# Side-chain substitutions in a nanobody against a tetratricopeptide repeat protein

Target, a tetratricopeptide repeat protein from Adineta (possibly a single domain): MGNYPKALSSHEKALEIRQQSLPPNHPNLAMSYNNIGLVYENMGNYSKARTFYEYAIQIGEQSLASNHPNLQNYRNNLEDVKNK

Starting binder, a 126-residue nanobody: QVQLQESGGGLVMTGGSLRLSCAVSGRTSLIVAVAWFRQAPGKEREFVSGMRIPLESTYSADSVKDRFTISRDKTKNTVYLQMNSLKPEDTAVYYCAAGTRVTVEGGRFEIDVDYWGQGTQVTVSS

Modelled complex:
Amino acid sequence: MGNYPKALSSHEKALEIRQQSLPPNHPNLAMSYNNIGLVYENMGNYSKARTFYEYAIQIGEQSLASNHPNLQNYRNNLEDVKNK
Amino acid sequence: QVQLQESGGGLVMTGGSLRLSCAVSGRTSLIVAVAWFRQAPGKEREFVSGMRIPLESTYSADSVKDRFTISRDKTKNTVYLQMNSLKPEDTAVYYCAAGTRVTVEGGRFEIDVDYWGQGTQVTVSS
């Protein structure tokens, strides 16, 4: 039994703090979106996981080089859930 | 870069219901909050209901929290305000708003509005 609701709540609180303190295209926001996506994926909520990975990619494309490892990781995560 | 277009306003009887829509278009990836505001004649624009994006947690002014519900259809990129049990004091122009910064403190939703819609009139008659 994983404690995904607790992990989700922690990541959501971190995202709220970052949204208040960082520029809206900051790469740490993209990372936060990706982390929430991972939690939803582990919970089996692939629709929400896809939504958050898409946000991570959209922000990462504005703030990271096109071949940046983090951006590629976000894209791989989206691809892993698109068929579920 | 972001455009907001409200629709769904009109004339409705006291006790009635109305659903407002706000079509959101443009470069929306930086939007972290959407909200509805309203302005009655002779009054200042006031917060009605708001939502964090993409978390979709919602917040409403005390005067409407039991009657109005903000929601979002991501696939249509549309934000809604469902208004039930309408009263004459709800008569106002309703504005859709979006921002790239939001603060929630003590349950208070404070959006730094970067984009406003043109507004849609809601009139509640006795």
């Amino acid at each position: 039994m994983g404690n995904y609701p607790k992990a989700l709540s922690s990541h959501e609180k971190a995202l709220e703090i970052r949204q208040q303190s960082l520029p809206p295209n900051h790469p740490n926001l993209a990372m936060s979106y990706n982390n929430i996506g991972l939690v939803y994926e582990n919970m089996g909520n692939y629709s929400k996981a896809r939504t958050f990975y898409e946000y991570a990619i959209q922000i990462g494309e504005q703030s990271l080089a096109s071949n940046h490892p983090n951006l590629q990781n976000y894209r791989n995560n989206l691809e892993d859930v698109k068929n579920k | 870069q972001v455009q907001l277009q409200e629709s769904g306003g009109g004339l409705v009887m006291t006790g009635g219901s109305l659903r407002l829509s706000c079509a959101v278009s443009g470069r929306t990836s930086l939007i972290v909050a959407v909200a509805w505001f309203r302005q009655a004649p002779g009054k200042e624009r006031e917060f009605v209901s708001g939502m964090r994006i993409p978390l979709e947690s919602t917040y409403s002014a005390d005067s409407v929290k039991d009657r109005f519900t903000i929601s979002r259809d991501k696939t249509k990129n549309t934000v809604y305000l469902q208004m039930n049990s309408l009263k004459p004091e709800d008569t106002a122009v309703y504005y859709c708003a979006a921002g790239t910064r939001v603060t929630v403190e003590g349950g208070r939703f404070e959006i730094d509005v970067d984009y406003w819609g043109q507004g849609t009139q809601v009139t509640v008659s006795s």

The site is largely helical. One stretch of the target supplies Glu12, Leu15, Glu16, Gln19 and Gln20, followed by a loop bearing Leu22, Pro24 and Asn25. Tyr33, Phe52 and Tyr55 offer aromatic surface, with Lys48, Glu54, Gln58 and Gln62 as further polar partners.

All structures and effects here are predicted, and none rests on a binding measurement. Residues are numbered sequentially along each chain, not by an antibody scheme. Substitutions are always in the binder, and each variant is compared with the parent sequence, the best design so far.

## Arg27 to His, Arg52 to Asn, Thr100 to Ser, Arg101 to Leu

Arg52 in CDR2 lies against target Glu16 and hydrogen-bonds to Gln19 and Gln20. In CDR3, Thr100 rests on target Pro24 and Arg101 grazes Gln20, while Arg27 in CDR1 has no stable partner. The variant is inferior by the score. It yields no reliable pose, so the cause cannot be traced.

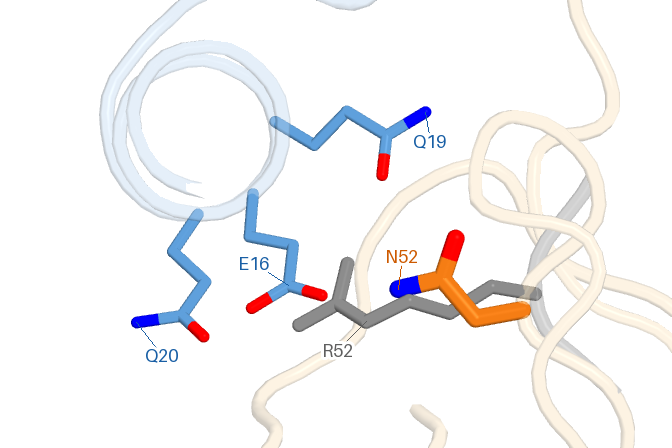
Arg52 to Asn, overlaid on the parent's pose near target Glu16, Gln19 and Gln20, with the old side chain gray, the new one orange and target residues blue. These views use one predicted model apiece and draw its polar contacts as dashes; the text follows the consensus of the predictions, so the two can differ.

## Ser29 to Leu, Ser57 to His

Ser29 in CDR1 touches target Gln58 and hydrogen-bonds to Gln62; Ser57 in CDR2 makes no lasting contact. The pair is predicted to stabilize the complex and is carried forward. Leu29 spreads across target Tyr55, Gln58, Ile59 and Gln62, and His57 hydrogen-bonds to Glu16. Either longer side chain may offset the contacts lost elsewhere with target Tyr55 and Pro24.

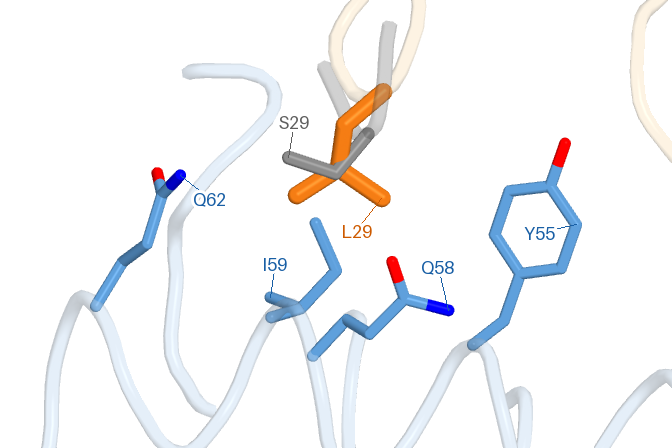
Ser29 to Leu, with target Tyr55, Gln58, Ile59 and Gln62.

## Arg101 to Lys

Arg101 only brushes target Leu22. Exchanging it for lysine brings a large predicted loss. No dependable pose emerges, and so marginal a contact does not explain the result.

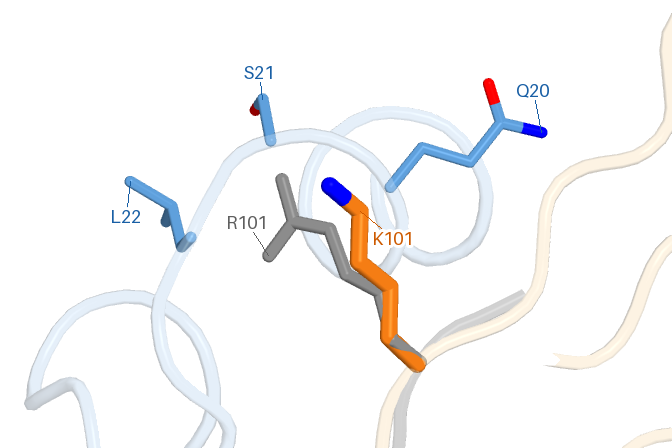
Arg101 to Lys, with target Gln20, Ser21 and Leu22.

## His57 to Lys, Arg101 to Lys, Val104 to Thr

His57 hydrogen-bonds to target Glu16, Arg101 skims Leu22, and the backbone of Val104 in CDR3 bonds to Gln20. This combination is predicted to be advantageous and becomes the parent. Lys57 forms a salt bridge with target Glu16, a plausible source of the gain, whereas Lys101 and Thr104 touch only lightly. Lys101, damaging alone, is evidently acceptable in this company.

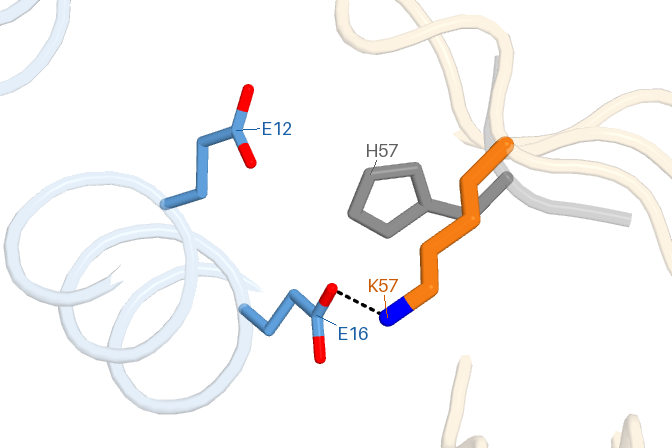
His57 to Lys, with target Glu12 and Glu16.

## Val32 to Ser, Lys101 to Asn, Val102 to Asn

Val32 in CDR1 sits against target Gln19, and Lys101 and Val102 lie at the fringe of Gln19 and Gln20. By the score, the variant is far inferior. Its placement is uncertain, but removing two nonpolar side chains may weaken the packing around target Gln19.

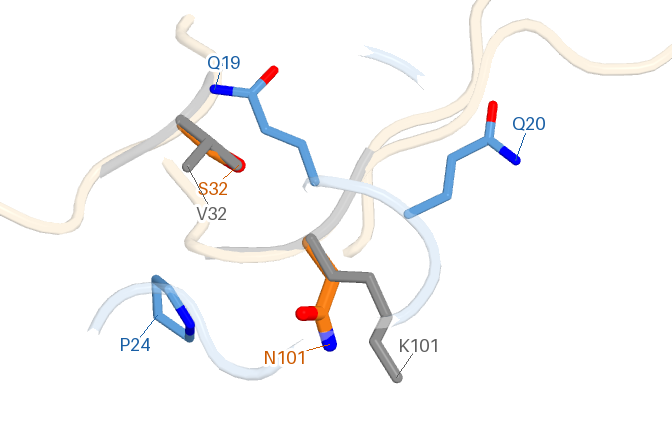
Lys101 to Asn and Val32 to Ser, overlaid on the parent's pose near target Gln19, Gln20 and Pro24.

## Arg52 to Asn

Arg52 leans on target Glu16 and hydrogen-bonds to its backbone and to Gln19. The substitution gives a large predicted gain and is kept. Asn52 preserves the bond to target Gln19, while Val102 now packs against Gln19 and Thr104 bonds to Glu16, although Leu29 and Val32 lose some packing. The shorter side chain may make room for CDR3. Its earlier failure came in another parent and alongside three other substitutions.

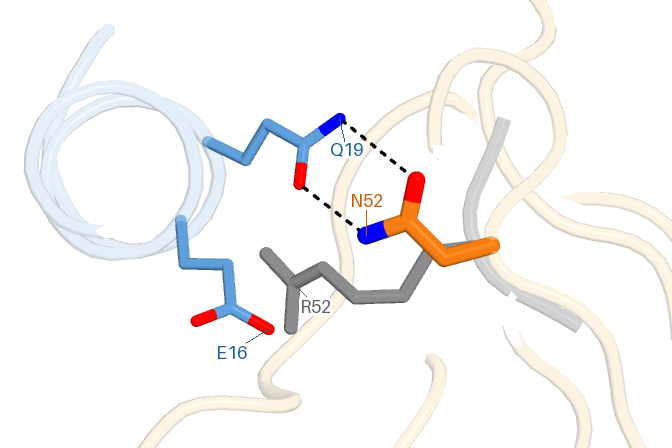
Arg52 to Asn, with target Glu16 and Gln19.

## Val32 to Asp, Pro54 to Phe, Val102 to His

Pro54 in CDR2 nestles against target Tyr33 and Tyr55. Val32 grazes target Gln19 and Tyr33, and Val102 contacts Gln19. These changes are predicted to destabilize the complex severely. With no trustworthy pose, crowding by phenylalanine and partial burial of aspartate remain conjectures.

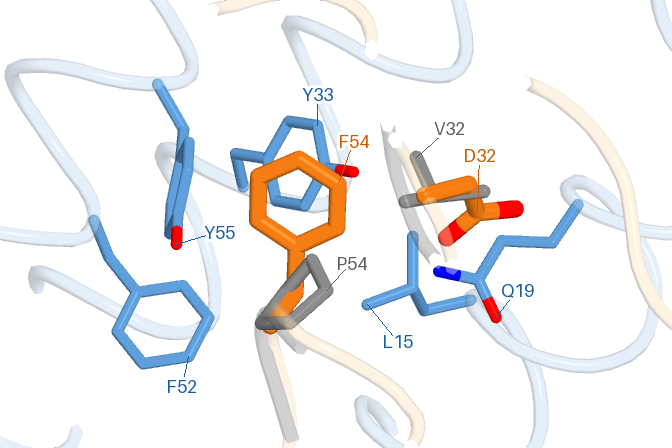
Pro54 to Phe and Val32 to Asp, overlaid on the parent's pose near target Leu15, Gln19, Tyr33, Phe52 and Tyr55.

## Leu29 to Asn

Leu29 now lies against target Gln58 and Gln62. Asparagine is predicted to be tolerated, with no real change, and the parent stays. Asn29 retains only the Gln58 contact, suggesting that a hydrophobic side chain is dispensable here.

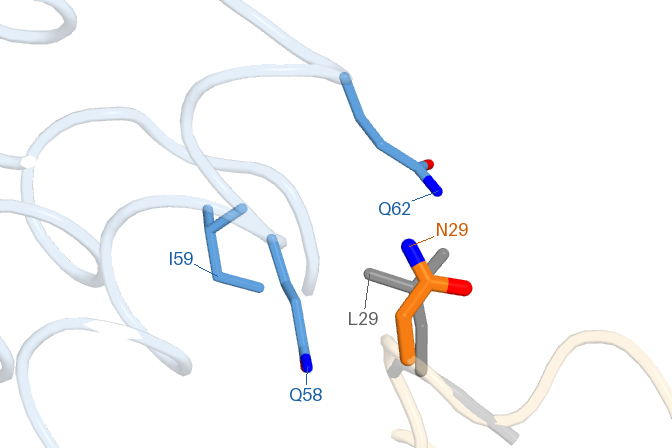
Leu29 to Asn, with target Gln58, Ile59 and Gln62.

## Leu29 to Met

The same leucine, beside target Gln58 and Gln62, becomes methionine. The score is essentially unchanged, and leucine remains. Met29 hardly reaches either glutamine, and Leu30 loses target Asn25. Close packing at position 29 again appears to matter little.

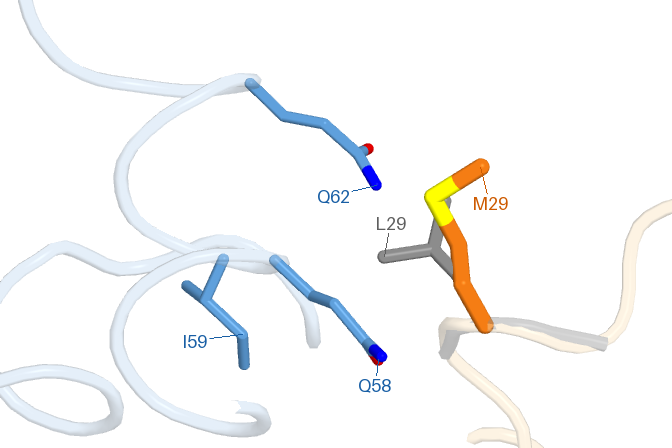
Leu29 to Met, with target Gln58, Ile59 and Gln62.

## Val102 to Phe, Thr104 to Val

Val102 contacts target Gln19, and Thr104 hydrogen-bonds to Glu16. The pair is predicted to be neutral and is not adopted. Phe102 covers target Glu16, Gln19 and Gln20, Val104 bonds through its backbone to Gln20, and Glu16 finds partners in binder Asn52, Lys57 and Tyr59. Losing the threonine's bond and Thr103's packing on target Gln20 may cancel these additions.

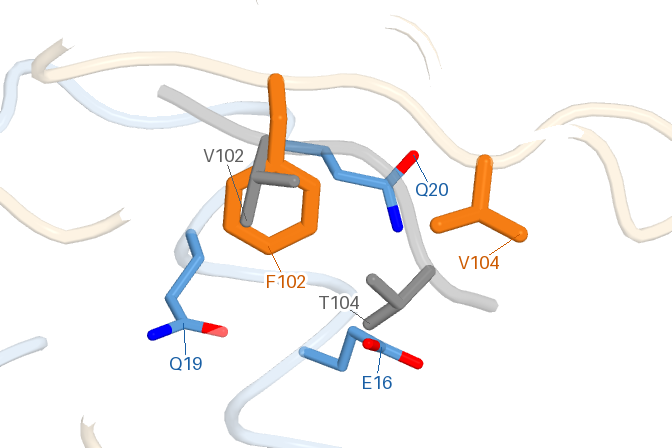
Val102 to Phe and Thr104 to Val, with target Glu16, Gln19 and Gln20.

## Pro54 to Ile, Lys101 to Arg, Glu105 to Arg

Pro54 rests on target Tyr33 and Tyr55, Lys101 skims Gln19, Gln20 and Leu22, and Glu105 in CDR3 touches Ile17. The result is a predicted loss. Yet Ile54 adds target Phe52, Arg101 bonds to the Leu22 backbone, and Arg105 keeps Ile17. The contacts do not account for the outcome; proline's restraint of the loop may be what is missing.

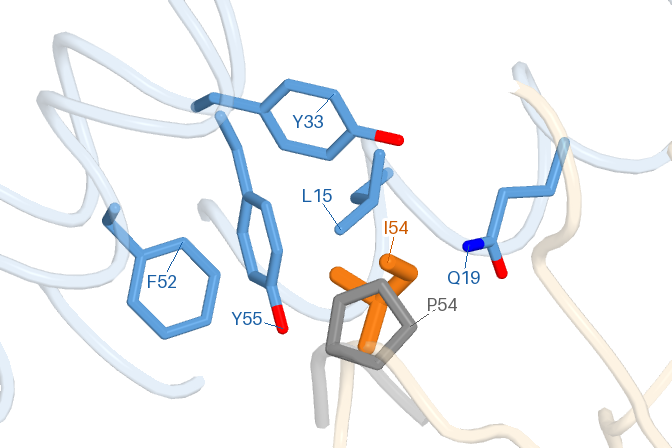
Pro54 to Ile, with target Leu15, Gln19, Tyr33, Phe52 and Tyr55.

## Leu29 to Ala, Tyr59 to Trp, Val102 to Phe, Thr103 to Tyr

Leu29 contacts target Gln58 and Gln62, and Tyr59 in CDR2 grazes Glu16. Val102 and Thr103 lie against target Gln19 and Gln20, respectively. The variant is superior by the score and becomes the parent. Phe102 spans target Glu16, Gln19 and Gln20, while the other new residues touch lightly. Leu30 gains target Gln62, Val32 regains Gln19, and Lys57 bridges to Glu16, though Thr104 loses its bond there. The ring at 102 may help by covering these side chains' methylene groups, but it gave no gain with Val104 and cannot take sole credit.

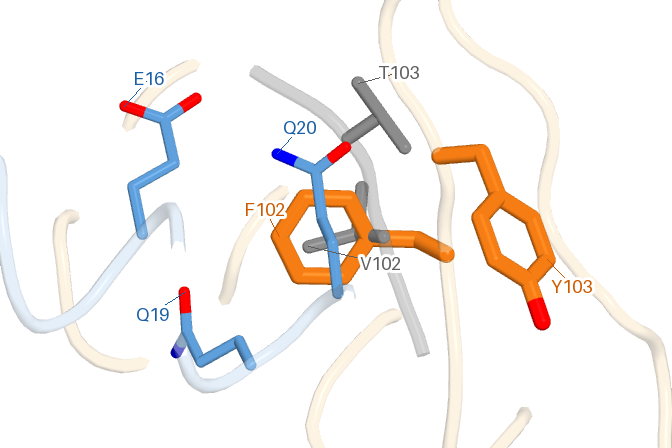
Val102 to Phe and Thr103 to Tyr, with target Glu16, Gln19 and Gln20.

## Arg27 to Tyr, Phe102 to Tyr

Arg27 has no steady partner, whereas Phe102 covers target Glu16, Gln19 and Gln20. The two tyrosines are predicted to be damaging. Tyr27 just reaches target Tyr55. Tyr102 hydrogen-bonds to target Gln19 but leaves Glu16, and Val32 loses Gln19, so the new bond may not repay the lost packing.

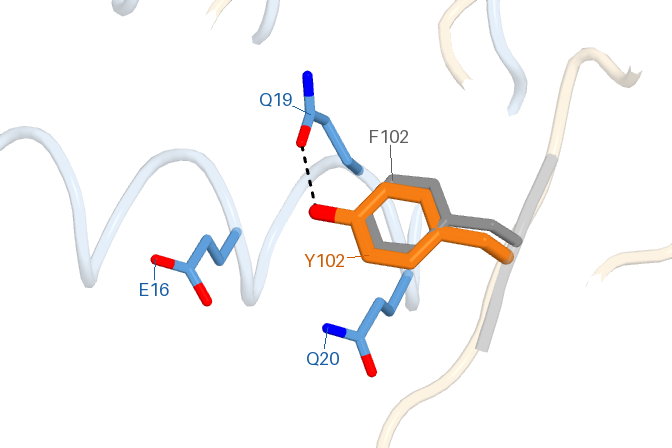
Phe102 to Tyr, with target Glu16, Gln19 and Gln20.

## Asn52 to Asp, Pro54 to Gly, Trp59 to Tyr

Asn52 bonds to target Gln19, Pro54 meets Tyr33 and Tyr55, and Trp59 brushes Glu16. A large predicted loss follows, without a credible pose. Aspartate may be repelled by target Glu16, and glycine could loosen the loop while removing its aromatic contacts.

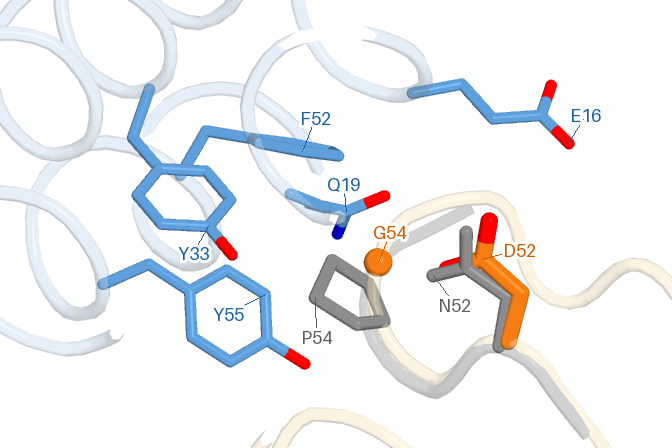
Pro54 to Gly and Asn52 to Asp, overlaid on the parent's pose near target Glu16, Gln19, Tyr33, Phe52 and Tyr55.

## Leu55 to Phe, Trp59 to Phe

Leu55 in CDR2 fits against target Glu12, Leu15 and Glu16, the last also grazed by Trp59. The variant is predicted to destabilize the complex strongly. Phe55 trades target Glu16 for Ile36 and Phe52, and Phe59 has no stable contact. CDR3 gains some contacts, but Val32 and Asn52 lose target Gln19, and Glu56 loses its salt bridge to target Lys48. The larger residue at 55 may displace CDR2.

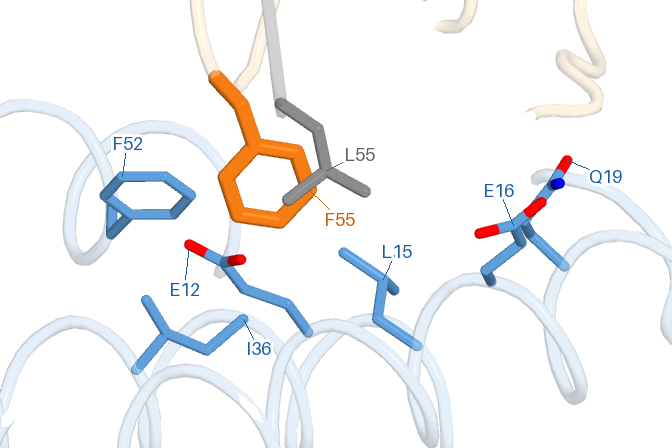
Leu55 to Phe, with target Glu12, Leu15, Glu16, Gln19, Ile36 and Phe52.

## Pro54 to Val, Lys57 to Arg, Lys101 to Arg, Phe102 to Val

Pro54 meets target Tyr33 and Tyr55, and Lys57 pairs with Glu16. Lys101 now bonds to the backbone of target Gln20 and Leu22, and Phe102 covers Glu16, Gln19 and Gln20. This variant proves far inferior by the score. Val54 adds target Phe52 and Arg57 keeps the salt bridge, but Arg101 and Val102 make only glancing contacts, and Thr104 loses its backbone bond to target Gln20. A weakened CDR3 grip is one likely contributor.

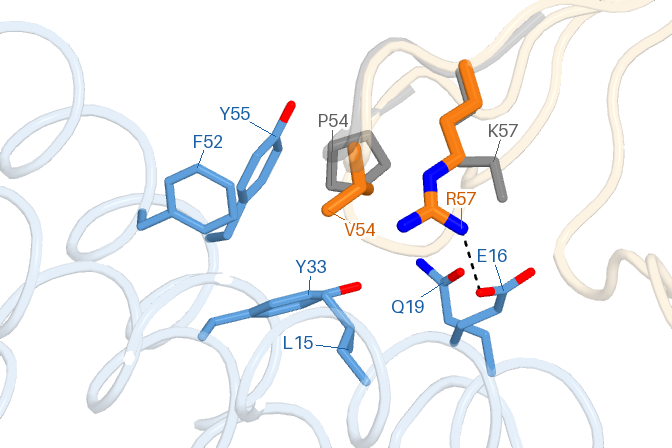
Pro54 to Val and Lys57 to Arg, with target Leu15, Glu16, Gln19, Tyr33, Phe52 and Tyr55.

## Leu30 to Ile, Ile53 to Glu, Lys101 to Arg, Phe102 to Tyr

Leu30 in CDR1 lies on target Pro24, Asn25 and Gln62, and Ile53 in CDR2 skims Tyr55. Lys101 holds the backbone of target Gln20 and Leu22, while Phe102 spans Glu16, Gln19 and Gln20. The set is predicted to be damaging. Ile30 leaves target Pro24 for Gln58 and Ile59, Glu53 remains peripheral, and Arg101 keeps only the Gln20 bond. Tyr102 again trades target Glu16 for a bond to Gln19, and Val32's packing and Glu56's salt bridge disappear. The cost may be spread over these losses.

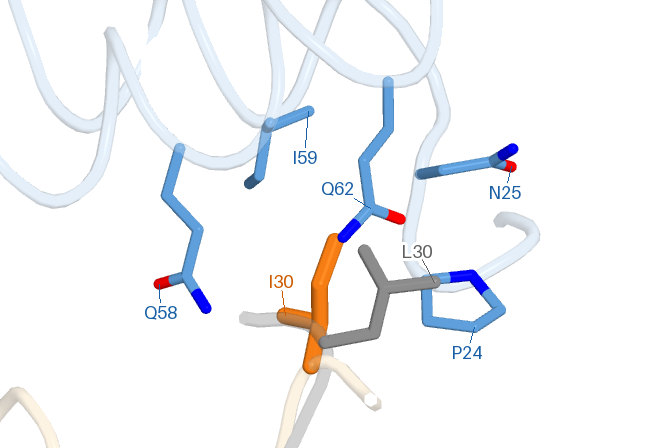
Leu30 to Ile, with target Pro24, Asn25, Gln58, Ile59 and Gln62.

## The resulting design and what the target favors

The best design overall carries Ala29, Asn52, Lys57, Trp59, Lys101, Phe102, Tyr103 and Thr104. It is far superior to the start by the score, and its interface is predicted with confidence.

Final binder: QVQLQESGGGLVMTGGSLRLSCAVSGRTALIVAVAWFRQAPGKEREFVSGMNIPLEKTWSADSVKDRFTISRDKTKNTVYLQMNSLKPEDTAVYYCAAGTKFYTEGGRFEIDVDYWGQGTQVTVSS

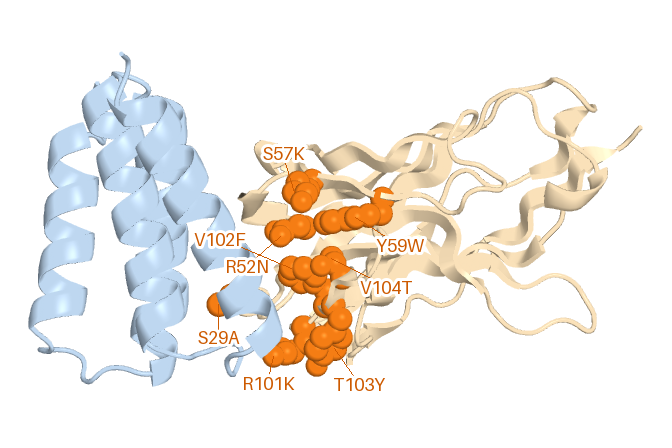
The final complex, with the target pale blue, the binder pale orange and side chains that differ from the start as orange spheres.

The predictions favor a binder that surrounds target Glu16, Gln19 and Gln20. A short, neutral amide at binder position 52 bonds to Gln19 and is the only gain isolated to one substitution. Lysine at 57 complements Glu16, valine at 32 and phenylalanine at 102 supply nonpolar cover, and Lys101 and Thr104 hydrogen-bond around Gln20.

Around this center, compact nonpolar residues are favored: Pro54 against target Tyr33 and Tyr55, Leu55 against target Leu15, and Leu30 with Thr100 against target Pro24. Binder Glu56 and framework Lys74 add salt bridges to target Lys48 and Glu54, respectively. Position 29 appears permissive.

The predictions argue against replacing Pro54, enlarging Leu55, or placing a polar residue at 32, an acid at 52 or tyrosine at 102. Each of these was tried only alongside other substitutions, so the warnings are provisional.